# Antibody substitutions against a cyclophilin-like domain

The target is a cyclophilin-like domain-containing protein from Bacillota.

Target sequence: MKKIIILLCLVLLMTGCTKTSDEPTNESNENATENINTEDKKMQIEVKGNGKMIVYELNDSQAAKDLYAQLPLSMEVENFSTNEKVFYPPQKLNTQNTPLANADIGTLAYYSPWGDVVMFYDYFGKGGQLYELGLAISGQESIELLSGTIVITIKE

Starting antibody Fv, with heavy and light chains each numbered sequentially: VH: EVQLVESGGGLVQPGGSLRLSCATSGFILSGSIISWVRQAPGKGLVWIGEVQIRSGVINYTPSLKDQFTISRDNAKNTLYLQMNSLRAEDTAVYYCTRSDLSFIIYRGSIFDYWGQGTLVTVSS VL: DIQMTQSPSSLSASVGDRVTITCRASQDVDSGLNWYQQKPGKAPKLLIYYADNLLSGVPSRFSGSGSGTDFTFTISSLQPEDIATYYCQQGYLVPLTFGQGTKLEIK

In silico complex, binder last:
Amino acid sequence: MKKIIILLCLVLLMTGCTKTSDEPTNESNENATENINTEDKKMQIEVKGNGKMIVYELNDSQAAKDLYAQLPLSMEVENFSTNEKVFYPPQKLNTQNTPLANADIGTLAYYSPWGDVVMFYDYFGKGGQLYELGLAISGQESIELLSGTIVITIKE
Amino acid sequence: EVQLVESGGGLVQPGGSLRLSCATSGFILSGSIISWVRQAPGKGLVWIGEVQIRSGVINYTPSLKDQFTISRDNAKNTLYLQMNSLRAEDTAVYYCTRSDLSFIIYRGSIFDYWGQGTLVTVSS
Amino acid sequence: DIQMTQSPSSLSASVGDRVTITCRASQDVDSGLNWYQQKPGKAPKLLIYYADNLLSGVPSRFSGSGSGTDFTFTISSLQPEDIATYYCQQGYLVPLTFGQGTKLEIK
Repeated sequence: MKKIIILLCLVLLMTGCTKTSDEPTNESNENATENINTEDKKMQIEVKGNGKMIVYELNDSQAAKDLYAQLPLSMEVENFSTNEKVFYPPQKLNTQNTPLANADIGTLAYYSPWGDVVMFYDYFGKGGQLYELGLAISGQESIELLSGTIVITIKE
Repeated sequence: EVQLVESGGGLVQPGGSLRLSCATSGFILSGSIISWVRQAPGKGLVWIGEVQIRSGVINYTPSLKDQFTISRDNAKNTLYLQMNSLRAEDTAVYYCTRSDLSFIIYRGSIFDYWGQGTLVTVSS
Repeated sequence: DIQMTQSPSSLSASVGDRVTITCRASQDVDSGLNWYQQKPGKAPKLLIYYADNLLSGVPSRFSGSGSGTDFTFTISSLQPEDIATYYCQQGYLVPLTFGQGTKLEIK
């Protein structure tokens, strides 16, 4: 029985009794919606092939920046195993300050020992020297259907 | 048939240099990773480094990377190991070995074919 | 770098004995552990890959098990032709590394 949770409500009630001054001057002016900066500087890329399109949002790692700087690219996509579509950027990515991946559907990663960018379309998990570059924000269900030549471009 | 044949071994003085060759045949080289591995007499196996042929990425054992350089001839099925500033402790049989990417379904390297090795002796 | 430590460094056994060799990784290598046999004067030969997969043509008396950091290689019934040095090798992280070897002799 989790009776301790109820005690937290009591603390809330004690503070809430003064409803006081906790209404937000924040609201007075509240273009709170204007606090959200448009993400014009977010690195997004499009992967197109076989009539399909995937959009990835890249993280701010060095390896993601190095991929972004090589675009546009046009090359063959290849299968690996039962969960990966891969391509080989012409220049290797610097993985310093790049987080390791915990890969699932829609993870974009880089396997540094082989120098391939990996588009996961099924679960993988953690792997040695597998670095996360970003995540799919649309079209991840189509990754498995990629074949032949893909074109990778900056979005926007 | 898959073959890897090392050559270029021999006697070299301390501080000298030597270039080994690994001639490959009987398989599609672009589907492979080729490694150099050495074994000092009576000792264990030491991985020196590899080249992923598809991407051209080269990886080394860090303590050896300043002394050894892996390269390949784009026009030939031949890999090279350039060895510099050789010392007595570099005396070993040097192998080239293959990891076949078409065979494996997991990330990582498996050495499924090995050459017979070439002996390098560093001695005055 | 991942250190691979084999135990024992050497052993003697009789024909028909069960032989067990262990390999410990200094950090997690998942199932990325391979086993090789090397007979005197010969190149190493792959026996087992990904911890427990027997390469085609390798006798079924050879087996492997384990994951993470602790791995075991077993010969269920030792044969005279199994005299060799056995190596484990992790293929999980570059730089790739071998265990120091286990020399197996027949008494």

Every structure and outcome we discuss is a computer prediction, with no laboratory measurement behind it.

## Step 1: heavy S55N

For the binder in complex with the target, heavy S55N is predicted to be a strongly affinity-reducing change. The original serine, in CDR-H2, rests against target Y88 and hydrogen-bonds to the backbone of target W114. Asparagine may be too bulky here, but the variant has no reliable pose to check. We keep the starting design.

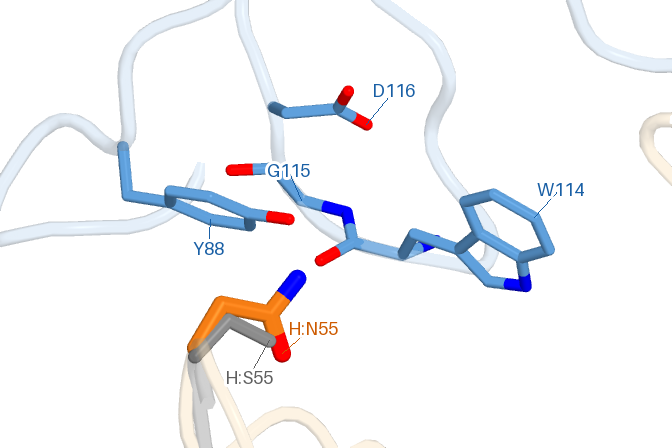
Heavy S55N laid onto the earlier pose near target Y88, W114, G115 and D116, with the old side chain gray, the new orange and the target blue. In every panel, a dashed line is a polar contact in that particular model; the discussion ignores those that don't recur across predictions.

## Step 2: heavy I33N and N59S

According to the prediction, heavy I33N with N59S makes the binder much worse at holding the target. I33, in CDR-H1, lies against target W114, while N59, in CDR-H2, hydrogen-bonds to the backbone of target P113. We give up a hydrophobic side chain and shorten a polar one. Either could matter, and the resulting pose is too uncertain to interpret.

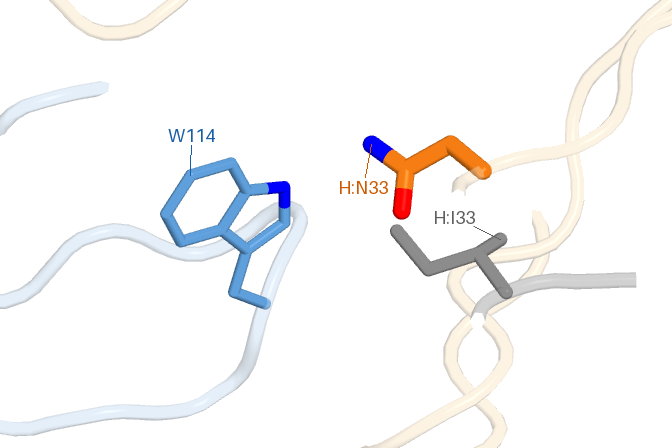
Heavy I33N beside target W114.

## Step 3: heavy N59T

Heavy N59T is expected to render the binder far less potent at binding the target. Again, no dependable pose emerges. Threonine, like serine, is shorter than asparagine, so perhaps neither reaches the backbone of target P113. We keep N59.

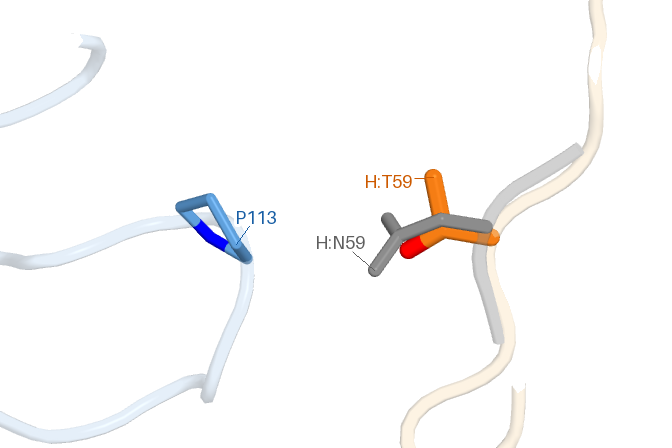
Heavy N59T laid onto the earlier pose beside target P113.

## Step 4: heavy E50P and V57I

Heavy E50P with V57I sharply reduces predicted affinity. Both original CDR-H2 residues only graze the target, around P113. Afterwards, I57 leans on target Y88 and P50 makes no consistent contact.

The binder also shifts, losing heavy S55's hydrogen bond, heavy L101's packing on target W114, and heavy G108's backbone bond to target Y111. Proline might distort the binder's backbone, though we cannot separate the two substitutions.

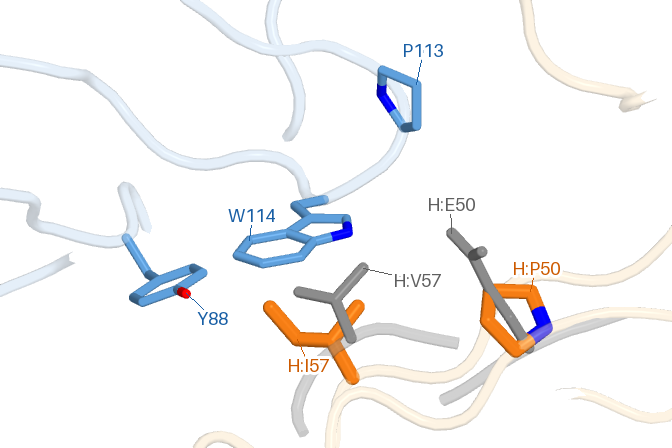
Heavy V57I and E50P near target Y88, P113 and W114, with the old binder laid onto the new pose.

## Step 5: heavy Q52F

According to the prediction, heavy Q52F makes the binder better at holding the target. Glutamine at this CDR-H2 position packs against target W114, and phenylalanine reaches both W114 and Y88. A flat, nonpolar ring plausibly suits these two aromatic neighbors. This becomes the best design so far.

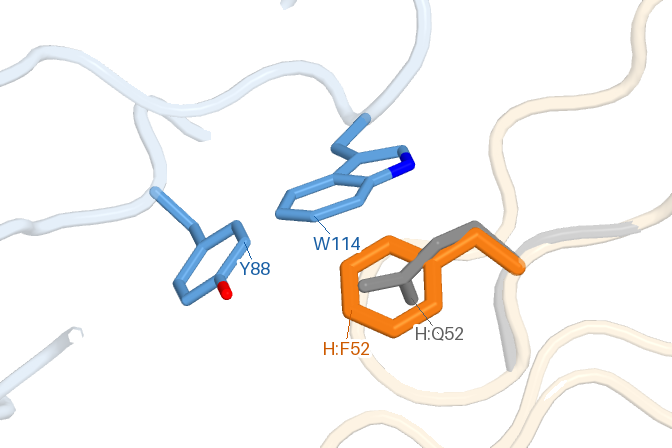
Heavy Q52F near target Y88 and W114, with the old binder laid onto the new pose.

## Step 6: heavy Y106K and light V94I

Together, heavy Y106K and light V94I render the binder more potent in the prediction. Heavy 106, in CDR-H3, just brushes target F80 and W114 with either side chain. Light 94, in CDR-L3, keeps its packing on target P113 and its backbone hydrogen bond to target Q129. These contacts do not explain the gain. We carry both substitutions forward.

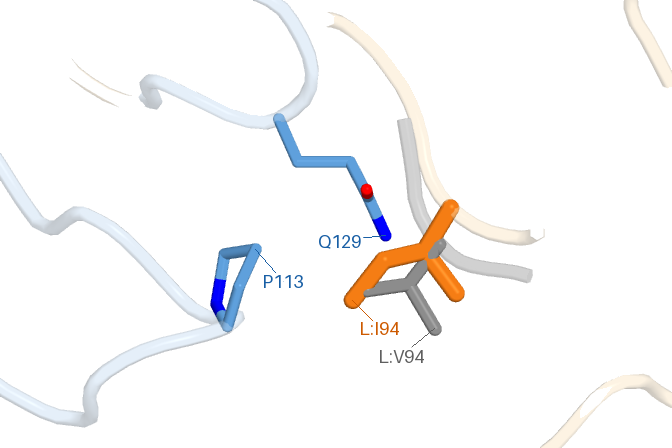
Light V94I beside target P113 and Q129.

## Step 7: heavy F52K

For the complex, heavy F52K is computed to be a strongly affinity-reducing change. We replace the ring touching target Y88 and W114 with a flexible, charged chain, probably a poor match for that aromatic surface. The model cannot place this variant with confidence, and F52 stays.

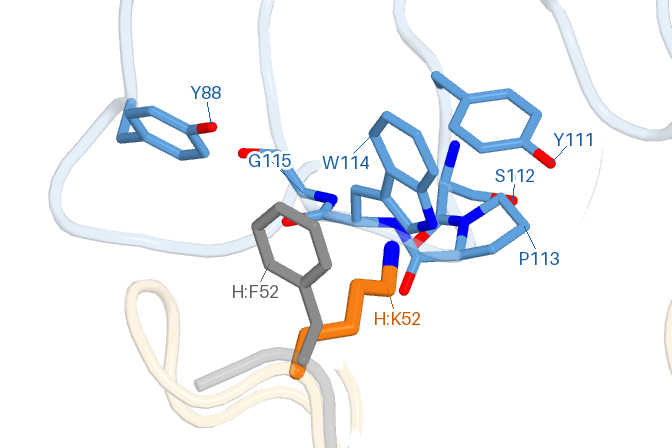
Heavy F52K laid onto the earlier pose near target Y88, Y111 and S112 to G115.

## Step 8: heavy F52Q

The prediction says heavy F52Q makes the binder worse at holding the target. Glutamine still meets target W114 but loses Y88, and heavy V57 loses a contact with target K92. This reversal of step 5 supports the idea that touching both aromatic residues matters.

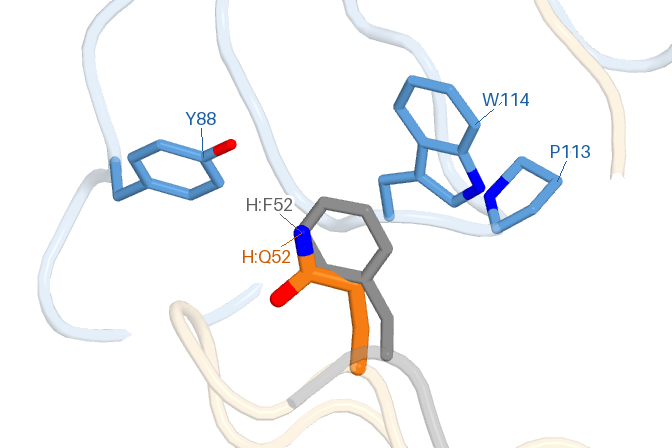
Heavy F52Q near target Y88, P113 and W114.

## Step 9: heavy S30R and S55N

Heavy S30R with S55N is predicted to render the binder less potent. Position 30, in CDR-H1, has no lasting target contact before or after. In this background, N55 preserves serine's packing on target Y88 and its bond to the W114 backbone, but heavy V57 comes away from W114. The larger residue may disturb its neighbor, although S30R could contribute. We keep neither.

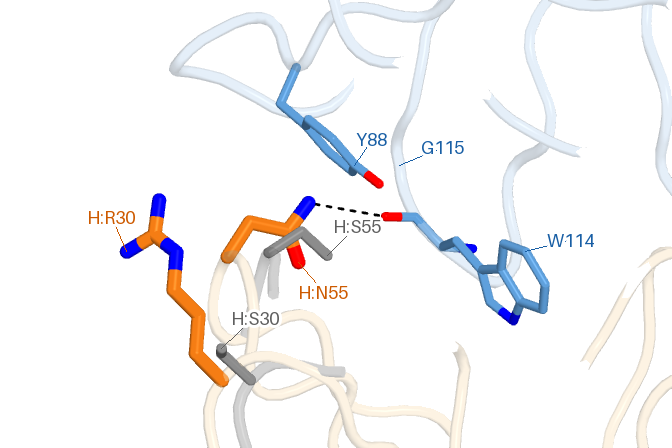
Heavy S55N and S30R, with target Y88, W114 and G115.

## Step 10: heavy F52K and G108Y

Heavy F52K with G108Y is a strongly affinity-reducing pair in the model. K52 touches target W114 and hydrogen-bonds to Y88, where phenylalanine packs on both. In CDR-H3, Y108 loses glycine's backbone bond to target Y111 and only skims target K126, while heavy R107 gains a backbone bond to Y111. Since F52K fares badly alone, we learn little about tyrosine.

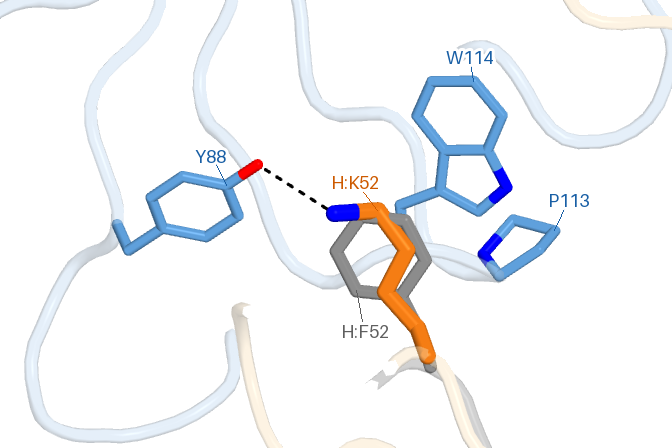
Heavy F52K near target Y88, P113 and W114.

## Step 11: heavy S55I and R107S

According to the prediction, heavy S55I with R107S makes the binder far worse at holding the target. R107, in CDR-H3, packs against target F80, Y111 and W114 and forms salt bridges with E84 and D116. Serine does none of this, merely grazing target F124 and G127. I55 packs on target Y88 and W114 but cannot make serine's side-chain hydrogen bond.

The binder moves, and heavy F52 and R54 lose their packing on Y88. Heavy R54 now hydrogen-bonds to Y88 and heavy K106 picks up E84 and Y111, apparently without making up the loss. Removing arginine is a plausible cause, but it is not tested alone.

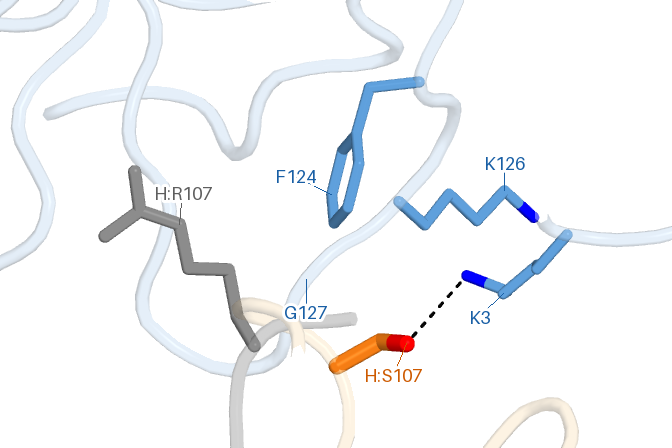
Heavy R107S with target K3, F124, K126 and G127, the old binder laid onto the new pose.

## Step 12: heavy I33V and S55T

Heavy I33V with S55T renders the binder less potent, as modelled. V33 still touches target W114, and T55 retains the Y88 contact and the bond to the W114 backbone. Yet heavy V57 loses W114, as in step 9. Even these conservative substitutions may unsettle the fit around the tryptophan, so we keep neither.

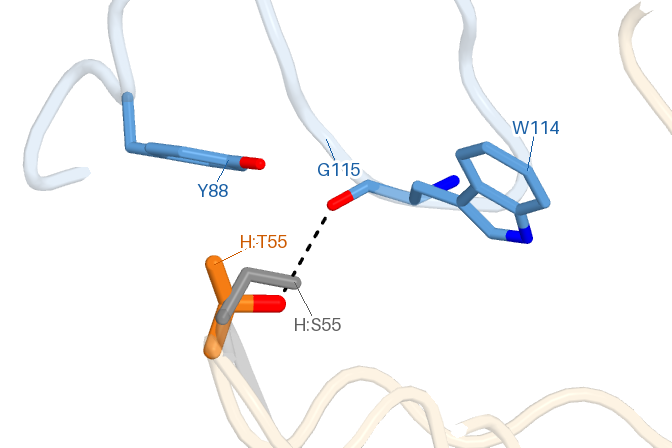
Heavy S55T near target Y88, W114 and G115.

## Step 13: heavy F52W

For the bound complex, heavy F52W is predicted to be a strongly affinity-reducing change. Tryptophan keeps the packing on target Y88 and W114 and even adds a hydrogen bond to Y88, so the contacts offer no explanation. Perhaps the larger ring fits poorly. Phenylalanine stays.

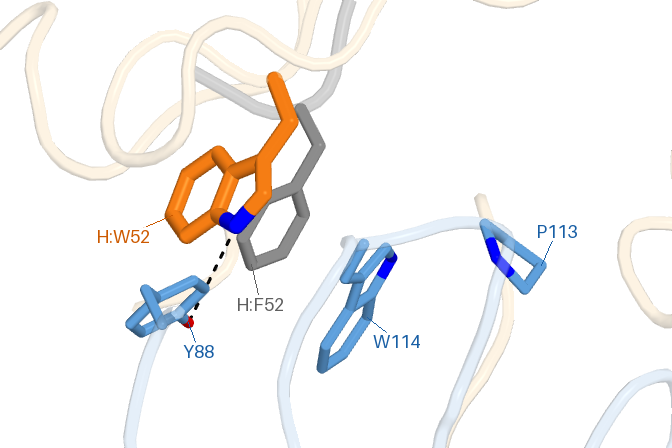
Heavy F52W near target Y88, P113 and W114.

## Step 14: heavy G108S and light I94V

According to the prediction, heavy G108S with light I94V makes the binder better at holding the target. Light 94 returns to valine with the same contacts to target P113 and Q129. S108 gives up glycine's bond to target Y111 and has no stable contact of its own.

Elsewhere in CDR-H3, heavy I104 now packs on target W114, and heavy K106 lies against target F124 and bonds to its backbone, while heavy I105 loses a backbone bond to target S81. Serine may reshape the loop, but neither substitution is isolated. We keep both.

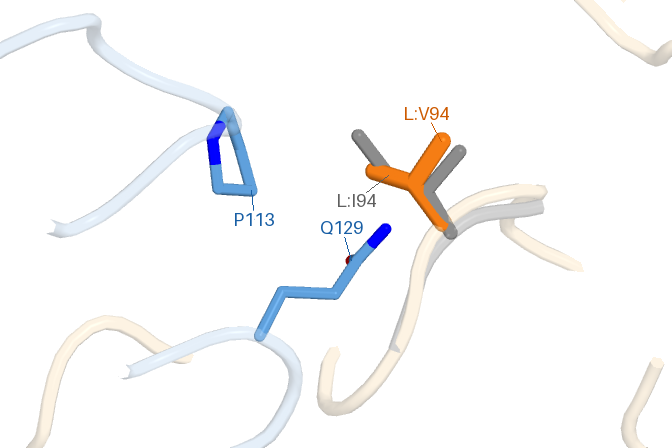
Light I94V beside target P113 and Q129.

## The resulting design and the target's preferences

The best design overall carries heavy Q52F, Y106K and G108S. Its modelled interface is confident, and it is predicted to bind far better than the start.

Final sequence: VH: EVQLVESGGGLVQPGGSLRLSCATSGFILSGSIISWVRQAPGKGLVWIGEVFIRSGVINYTPSLKDQFTISRDNAKNTLYLQMNSLRAEDTAVYYCTRSDLSFIIKRSSIFDYWGQGTLVTVSS VL: DIQMTQSPSSLSASVGDRVTITCRASQDVDSGLNWYQQKPGKAPKLLIYYADNLLSGVPSRFSGSGSGTDFTFTISSLQPEDIATYYCQQGYLVPLTFGQGTKLEIK

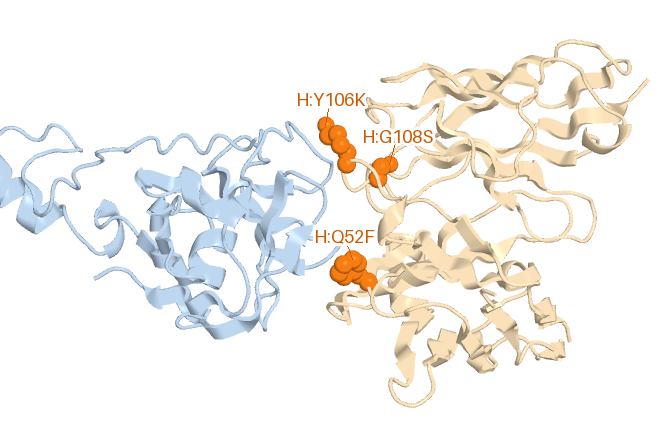
The whole final complex, with the target pale blue, the binder pale orange and side chains that differ from the start as orange spheres.

So what does this target want? The predictions favor surrounding its loop residue W114 with nonpolar side chains: heavy I33, F52, V57, L101 and I104. At heavy 52, phenylalanine, which also reaches target Y88, beats glutamine, lysine and tryptophan. They also favor a small serine at heavy 55 and asparagine at heavy 59, bonding to the backbone of target W114 and P113.

The favored design meets target E84 and D116 with heavy R107, which also packs among aromatic residues, and target E78 with heavy R54. Light Y92, L93 and V94 cover target G127 to Q129, and heavy K106 holds F124. Of these, R54, Y92 and L93 are never varied, and K106 and S108 earn their place only in pairs.

The predictions argue against enlarging heavy 55, shortening heavy 59 or replacing F52. On evidence from paired substitutions only, they also discourage changing heavy I33, removing heavy R107 or putting proline at heavy 50.